# Fitting a nanobody to a VapC toxin

Target, a VapC family toxin from an Actinomycetota type II toxin-antitoxin system: MKLLLDTHAFLWLTLGDDRLPQSARMIIDASDDIVLSTASVWEAEIKRAAGRLRVPPVEASAHAAGIPVIPVTATEATHAAGLPRHHRDPFDRMLVAQAQLSSRVLITRDADLRSYAVAVAW

Starting nanobody: EVQLVESGGGLVQPGGSLRLSCTTSTSLFSVDIMGWYRQAPGKQRELVASISSEGKTNYADSMKGRFTISRDNARNTVFLEMNNLTTEDTAVYYCNALILEPTLIFQEYWGQGTQVTVSS

In silico complex, binder last:
Amino acid sequence: MKLLLDTHAFLWLTLGDDRLPQSARMIIDASDDIVLSTASVWEAEIKRAAGRLRVPPVEASAHAAGIPVIPVTATEATHAAGLPRHHRDPFDRMLVAQAQLSSRVLITRDADLRSYAVAVAW
Amino acid sequence: EVQLVESGGGLVQPGGSLRLSCTTSTSLFSVDIMGWYRQAPGKQRELVASISSEGKTNYADSMKGRFTISRDNARNTVFLEMNNLTTEDTAVYYCNALILEPTLIFQEYWGQGTQVTVSS
Repeated sequence: MKLLLDTHAFLWLTLGDDRLPQSARMIIDASDDIVLSTASVWEAEIKRAAGRLRVPPVEASAHAAGIPVIPVTATEATHAAGLPRHHRDPFDRMLVAQAQLSSRVLITRDADLRSYAVAVAW
Repeated sequence: EVQLVESGGGLVQPGGSLRLSCTTSTSLFSVDIMGWYRQAPGKQRELVASISSEGKTNYADSMKGRFTISRDNARNTVFLEMNNLTTEDTAVYYCNALILEPTLIFQEYWGQGTQVTVSS
């Protein structure tokens, strides 16, 4: 089972935060192929720079956790731009596109992403 | 509708062993992850062990190699072998299944639970 973590799922996993539900932990524990998107690094670092998120640097946290950070490709960006407008957040739309194109289960709390043809778990 | 039925609970002395069973109403090949949880009185439900459809197992740190999860696909049954039981293991044990539904959302299913009591 191949996974893509959204920003909060990644942060709660690496910080040991109980807000990550046990069902998500069970799916994560069952996987040997877990990635974080550069889009999520960007989203989180924007919040850190604005003082709205108090966590260690995100790329360093991913490295310490052994979680590869995958780049955003032009193909993925084009796919994300063409998604139905069920959701306006460009970071979430990018994650949907990346998950669809790589056949990954997206680990996310956001129920609105269920409107896309992407496997979702929480 | 997926149904999970636990069995094998009961009263056991400290140091004893039990084997819990969880039988599913659907093929285990269609179940992505099976798990065992437990809940002691006044405590939150906690994961004990899980096993994926590919056979990957994971255990909560507190089990310390005393528990073993396994699956028998021919019988649609998942087992939890519990050894060297202590009074701290007294709880209701629940079987859990995660299934990726055709809607592309993982659905969670629970059994009714089976009581394990460790007492001298």

The site spans the target's helical stretch from Gln22 to Ala30, along with Met1, Val105, Arg114 and the tail from Ala117 to Ala121. The nanobody's CDR1, CDR2 and framework mainly meet the helix, while CDR3 also reaches the tail. Numbering runs sequentially along each chain, without an antibody scheme.

All structures and binding effects here are computed, not measured, and may be mistaken. Each variant mutates the incumbent, the best nanobody so far, and is compared with it.

## 1. What does proline in place of Lys56 do?

Predicted binding is reduced. This CDR2 lysine hydrogen-bonds to the backbone of target Asp29 and Ser31 and rests against Ala30. The variant cannot be placed reliably, but proline has no donor to make such bonds, a plausible cost.

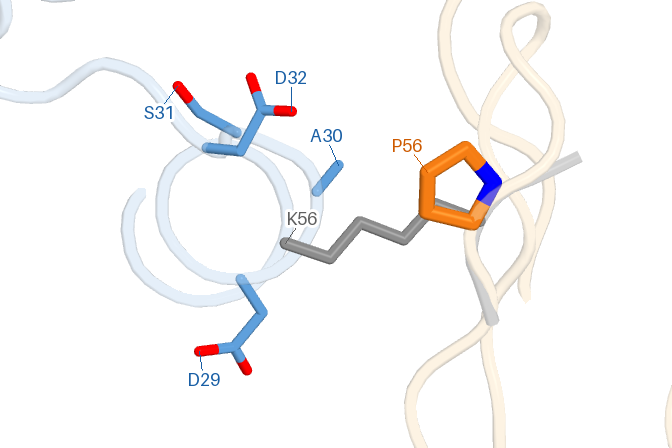
Proline replacing Lys56, overlaid on the earlier pose near target Asp29 to Asp32, with the old side chain gray, the new orange and the target blue. The close-ups each come from a single predicted structure, whose polar contacts are dashed; the discussion ignores those that don't recur across predictions.

## 2. How about phenylalanine in place of Asn96 and threonine in place of Ile105?

The pair is computed to be unfavorable. In CDR3, Asn96 only grazes target Met26, while Ile105 leans on target Arg114. Added bulk at the first or lost hydrophobic surface at the second could be responsible; the variant's pose is too uncertain to tell.

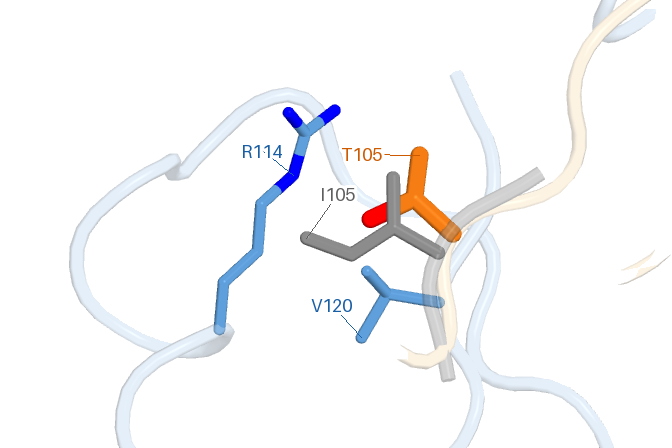
Threonine replacing Ile105, near target Arg114 and Val120.

## 3. What happens with leucine in place of Phe106?

The modelled interface deteriorates, leaving no dependable pose. The CDR3 phenylalanine sits among target Met1, Ile27, Val105 and Ala121, and pairs backbones with Val120. Leucine is also hydrophobic but probably fills that space less well.

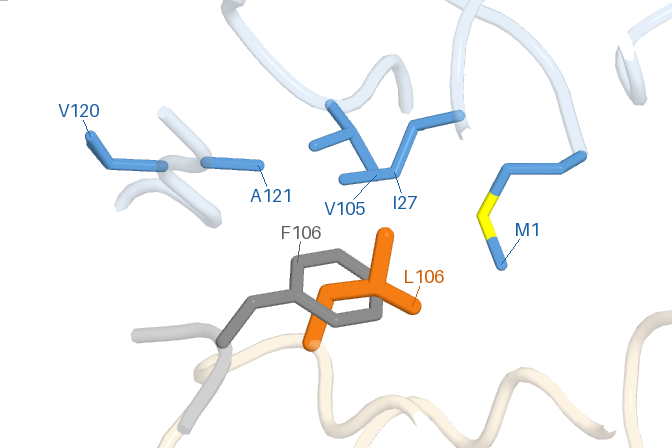
Leucine replacing Phe106, with target Met1, Ile27, Val105, Val120 and Ala121.

## 4. What about aspartate in place of Leu28 and proline in place of Ile33?

Predicted binding is improved, and this variant becomes the incumbent. Both mutations lie in CDR1. Position 28 makes no lasting contact either way, and Pro33 keeps isoleucine's contacts with target Met26, Ile27 and Ala30 but loses Met1.

Elsewhere, nanobody Ser52, Asn96 and Glu108 gain contacts with target Ala30, Met26 and Ser23 respectively, while Tyr37 leaves Met26 and Leu100 leaves Ala119. The nanobody may be settling differently, though neither mutation can be credited alone.

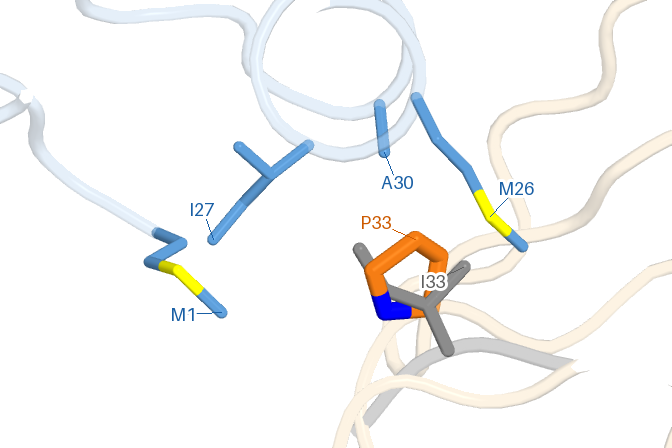
Proline replacing Ile33, with target Met1, Met26, Ile27 and Ala30.

## 5. What follows from serine in place of Asp32 and asparagine in place of Glu108?

Predicted binding is sharply reduced, and the pose becomes uncertain. Nanobody Asp32 in CDR1 lies against target Met1, and Glu108 in CDR3 against target Ser23. Both replacements are shorter and uncharged, and their effects cannot be separated.

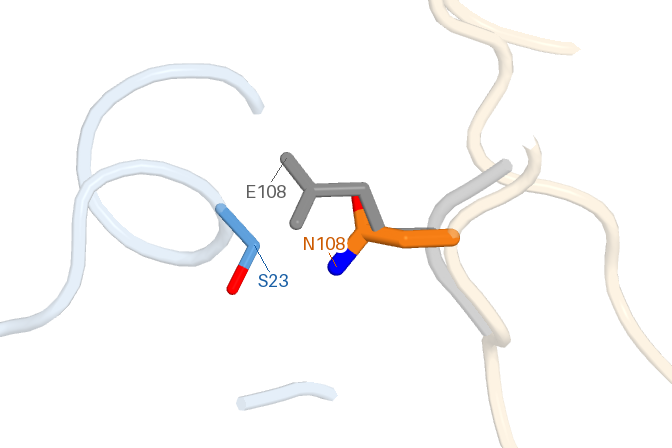
Asparagine replacing Glu108, beside target Ser23.

## 6. How does tyrosine in place of Ser50 fare?

It is computed to be strongly unfavorable. The small CDR2 serine only brushes target Met26, and the tyrosine variant finds no convincing placement. Perhaps the ring cannot be accommodated with the incumbent's present neighboring residues.

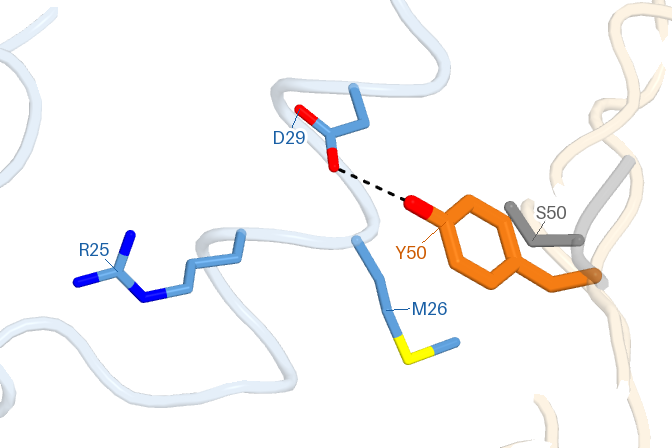
Tyrosine replacing Ser50, near target Arg25, Met26 and Asp29.

## 7. And histidine in place of Lys56?

The modelled interface deteriorates. His56 touches target Ala30, Ser31 and Asp32, but lacks lysine's hydrogen bonds to the Asp29 and Ser31 backbone and its salt bridge to target Asp32. Nanobody Ser52 also loses Ala30. In this pose, the shorter, mostly neutral ring seems unable to replace those polar links.

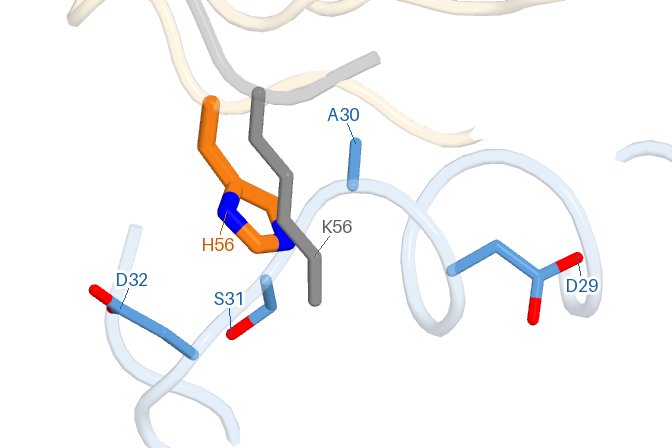
Histidine replacing Lys56, with target Asp29, Ala30, Ser31 and Asp32.

## 8. What about histidine in place of both Asp32 and Lys56, with isoleucine in place of Pro33?

Predicted binding is greatly reduced. The mutations alter contacts with target Met1, the Met26 patch and the end of the helix all at once. With no trustworthy pose, the loss cannot be traced to any one of them.

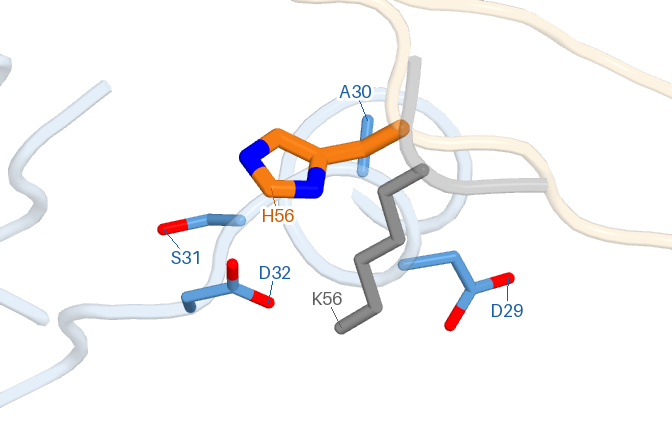
Histidine replacing Lys56, near target Asp29 to Asp32.

## 9. What does histidine in place of Asp32 do alone?

The modelled interface deteriorates badly, and Asp32 stays. Its one contact, with target Met1, does little to explain why the variant has no settled pose. The CDR1 loop may depend on it in this incumbent.

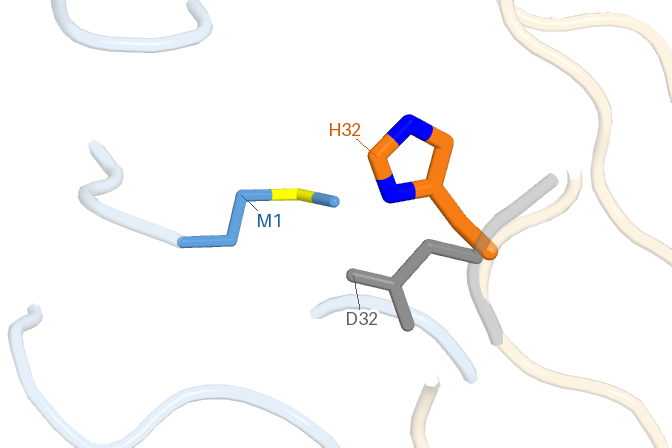
Histidine replacing nanobody Asp32, beside target Met1.

## 10. What comes of glutamate in place of Asp32, glycine in place of Pro33 and leucine in place of Asn96?

Together they are computed to be very unfavorable, with no reliable placement. Glutamate lengthens the side chain by target Met1, glycine removes the ring lying on Met26, Ile27 and Ala30, and leucine puts a nonpolar group by Met26. Lost packing and a looser CDR1 are possible causes.

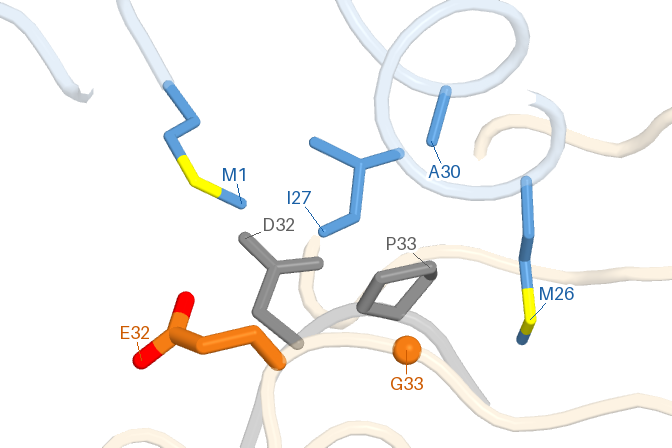
Glycine replacing Pro33 and glutamate replacing Asp32, near target Met1, Met26, Ile27 and Ala30.

## 11. How do isoleucine in place of Pro33 and tyrosine in place of Ser50 combine?

The modelled interface improves, giving a new incumbent. Ile33 covers the same target residues as proline. Tyr50 lies against target Met26 and Asp29 and hydrogen-bonds to Asp29, suiting a spot that is part greasy, part polar. Nanobody Leu104 gains target Ala119, although Tyr37 loses Gln22, and Ser52 and Lys56 lose Ala30.

Only position 33 separates this from variant 6, so tyrosine's predicted effect appears to depend on that residue.

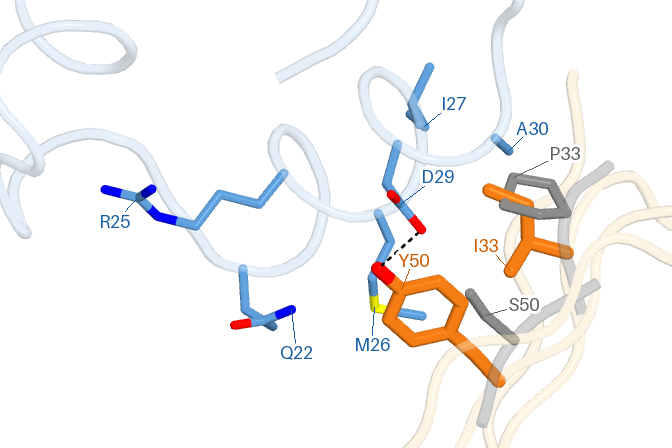
Isoleucine replacing Pro33 and tyrosine replacing Ser50, with target residues including Met26, Ile27, Asp29 and Ala30.

## 12. What about histidine in place of both Asp32 and Lys56, with isoleucine in place of Leu98?

Predicted binding is improved, and all three are carried forward. His32 rests on target Met1, which aspartate was by now only skimming. His56 keeps the hydrogen bond to the target's Asp29 backbone, adds another to that residue and nestles against Asp29 and Ala30. In CDR3, Ile98 retains leucine's contacts with target Ser23, Met26 and Ile27. Meanwhile, nanobody Ile33 loses Ala30 and Phe106 loses Ile27.

Variant 8 had both histidines and Ile33 too, suggesting that Tyr50, Ile98 or both provide the setting they need.

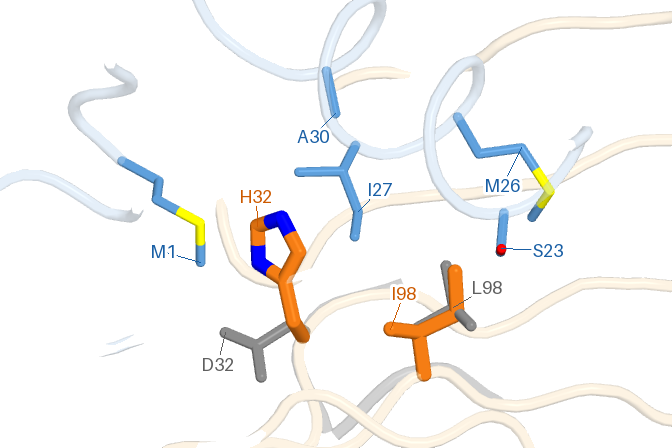
Isoleucine replacing Leu98 and histidine replacing Asp32, with target Met1, Ser23, Met26, Ile27 and Ala30.

## 13. What happens with lysine in place of Asn96 and leucine in place of Phe106?

Predicted binding is steeply reduced, and no clear pose emerges. Lysine brings a charge near target Met26, while leucine shrinks the side chain among target Met1, Val105 and Ala121. Variant 3 makes leucine a suspect, but lysine may contribute.

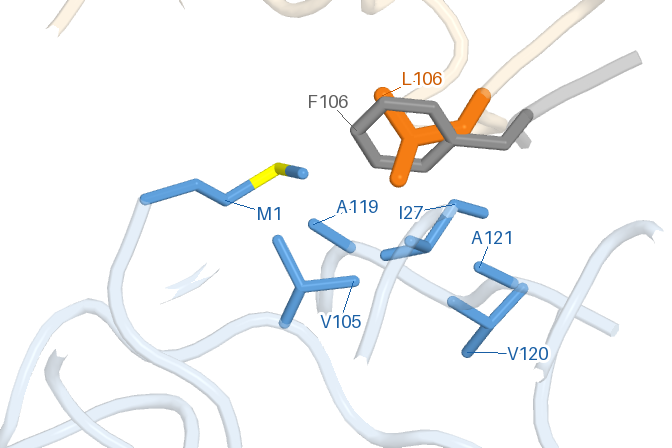
Leucine replacing Phe106, near target Met1, Ile27, Val105 and Ala119 to Ala121.

## 14. How about isoleucine in place of Tyr50 and methionine in place of Leu104?

The combination is computed to be highly unfavorable. Isoleucine cannot make tyrosine's hydrogen bond to target Asp29. Flexible methionine replaces a CDR3 leucine that lines target Ala117 to Ala119 and pairs backbones with Val120. Either could matter, and the new pose is too doubtful to decide.

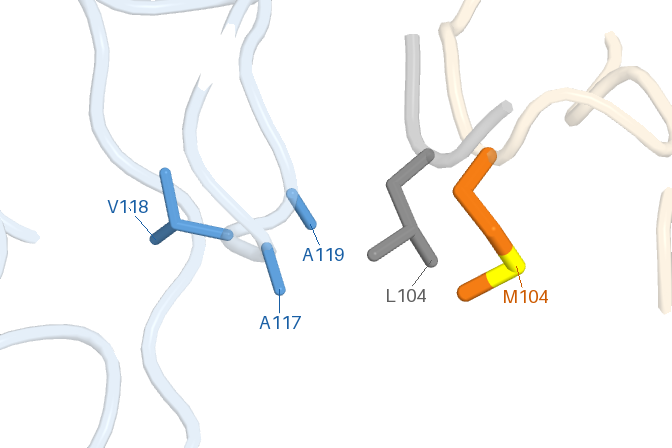
Methionine replacing Leu104, overlaid on the earlier pose by target Ala117, Val118 and Ala119.

## 15. What does glycine in place of Phe29 do?

The modelled interface improves, and the variant takes over as incumbent. Neither residue at this CDR1 position makes sustained contact with the target, though nanobody Phe106 regains target Ile27. The effect is presumably indirect, perhaps through loop shape.

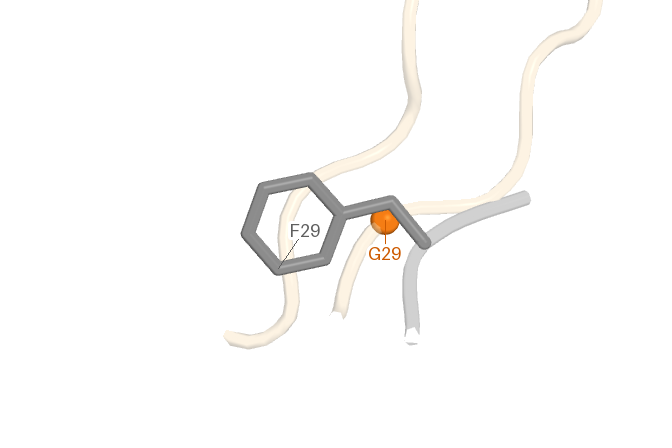
Glycine replacing Phe29, with no target residue close enough to draw.

## 16. What about glutamine in place of Asn96 and threonine in place of Ile98?

The modelled interface deteriorates severely, with the pose left unresolved. Glutamine lengthens a residue at the edge of target Met26, and threonine puts a smaller, polar group where Ile98 covers Ser23, Met26 and Ile27. Weaker hydrophobic packing is plausible, but neither mutation is tested alone.

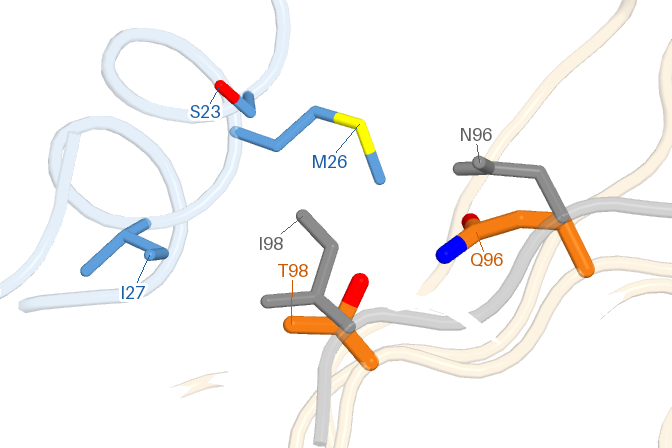
Threonine replacing Ile98 and glutamine replacing Asn96, near target Ser23, Met26 and Ile27.

## What does this target want?

Variant 15 is the best overall, with a confidently modelled interface and predicted binding much improved over the start. It carries Asp28, Gly29, His32, Tyr50, His56 and Ile98, with the original Ile33 restored.

Final nanobody: EVQLVESGGGLVQPGGSLRLSCTTSTSDGSVHIMGWYRQAPGKQRELVAYISSEGHTNYADSMKGRFTISRDNARNTVFLEMNNLTTEDTAVYYCNAIILEPTLIFQEYWGQGTQVTVSS

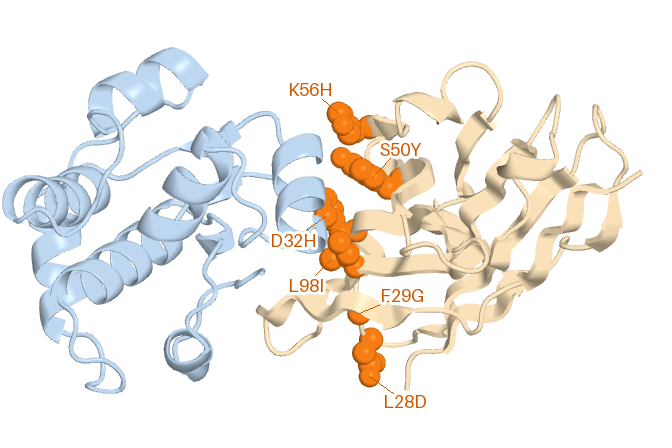
The final complex, with the target pale blue, the nanobody pale orange and side chains that differ from the start as orange spheres.

The predictions favor hydrophobic cover for target Met26 and Ile27, supplied by nanobody Ile33 and Ile98, and hydrogen-bonding partners for target Asp29, supplied by Tyr50, His56 and Asn58. Along the target's tail, they favor nonpolar Leu104 and aromatic Phe106, both pairing backbones with Val120. Nanobody His32, Tyr37 and Ile105 complete the rim at target Met1, Gln22 and Arg114 respectively.

They disfavor proline at nanobody position 56 and leucine at 106. Every variant replacing Asn96 also fares worse, though always alongside other mutations. Above all, avoid transplanting residues singly: Tyr50, His32 and His56 are each computed to be unfavorable alone in an earlier incumbent, and are favored only in the right company.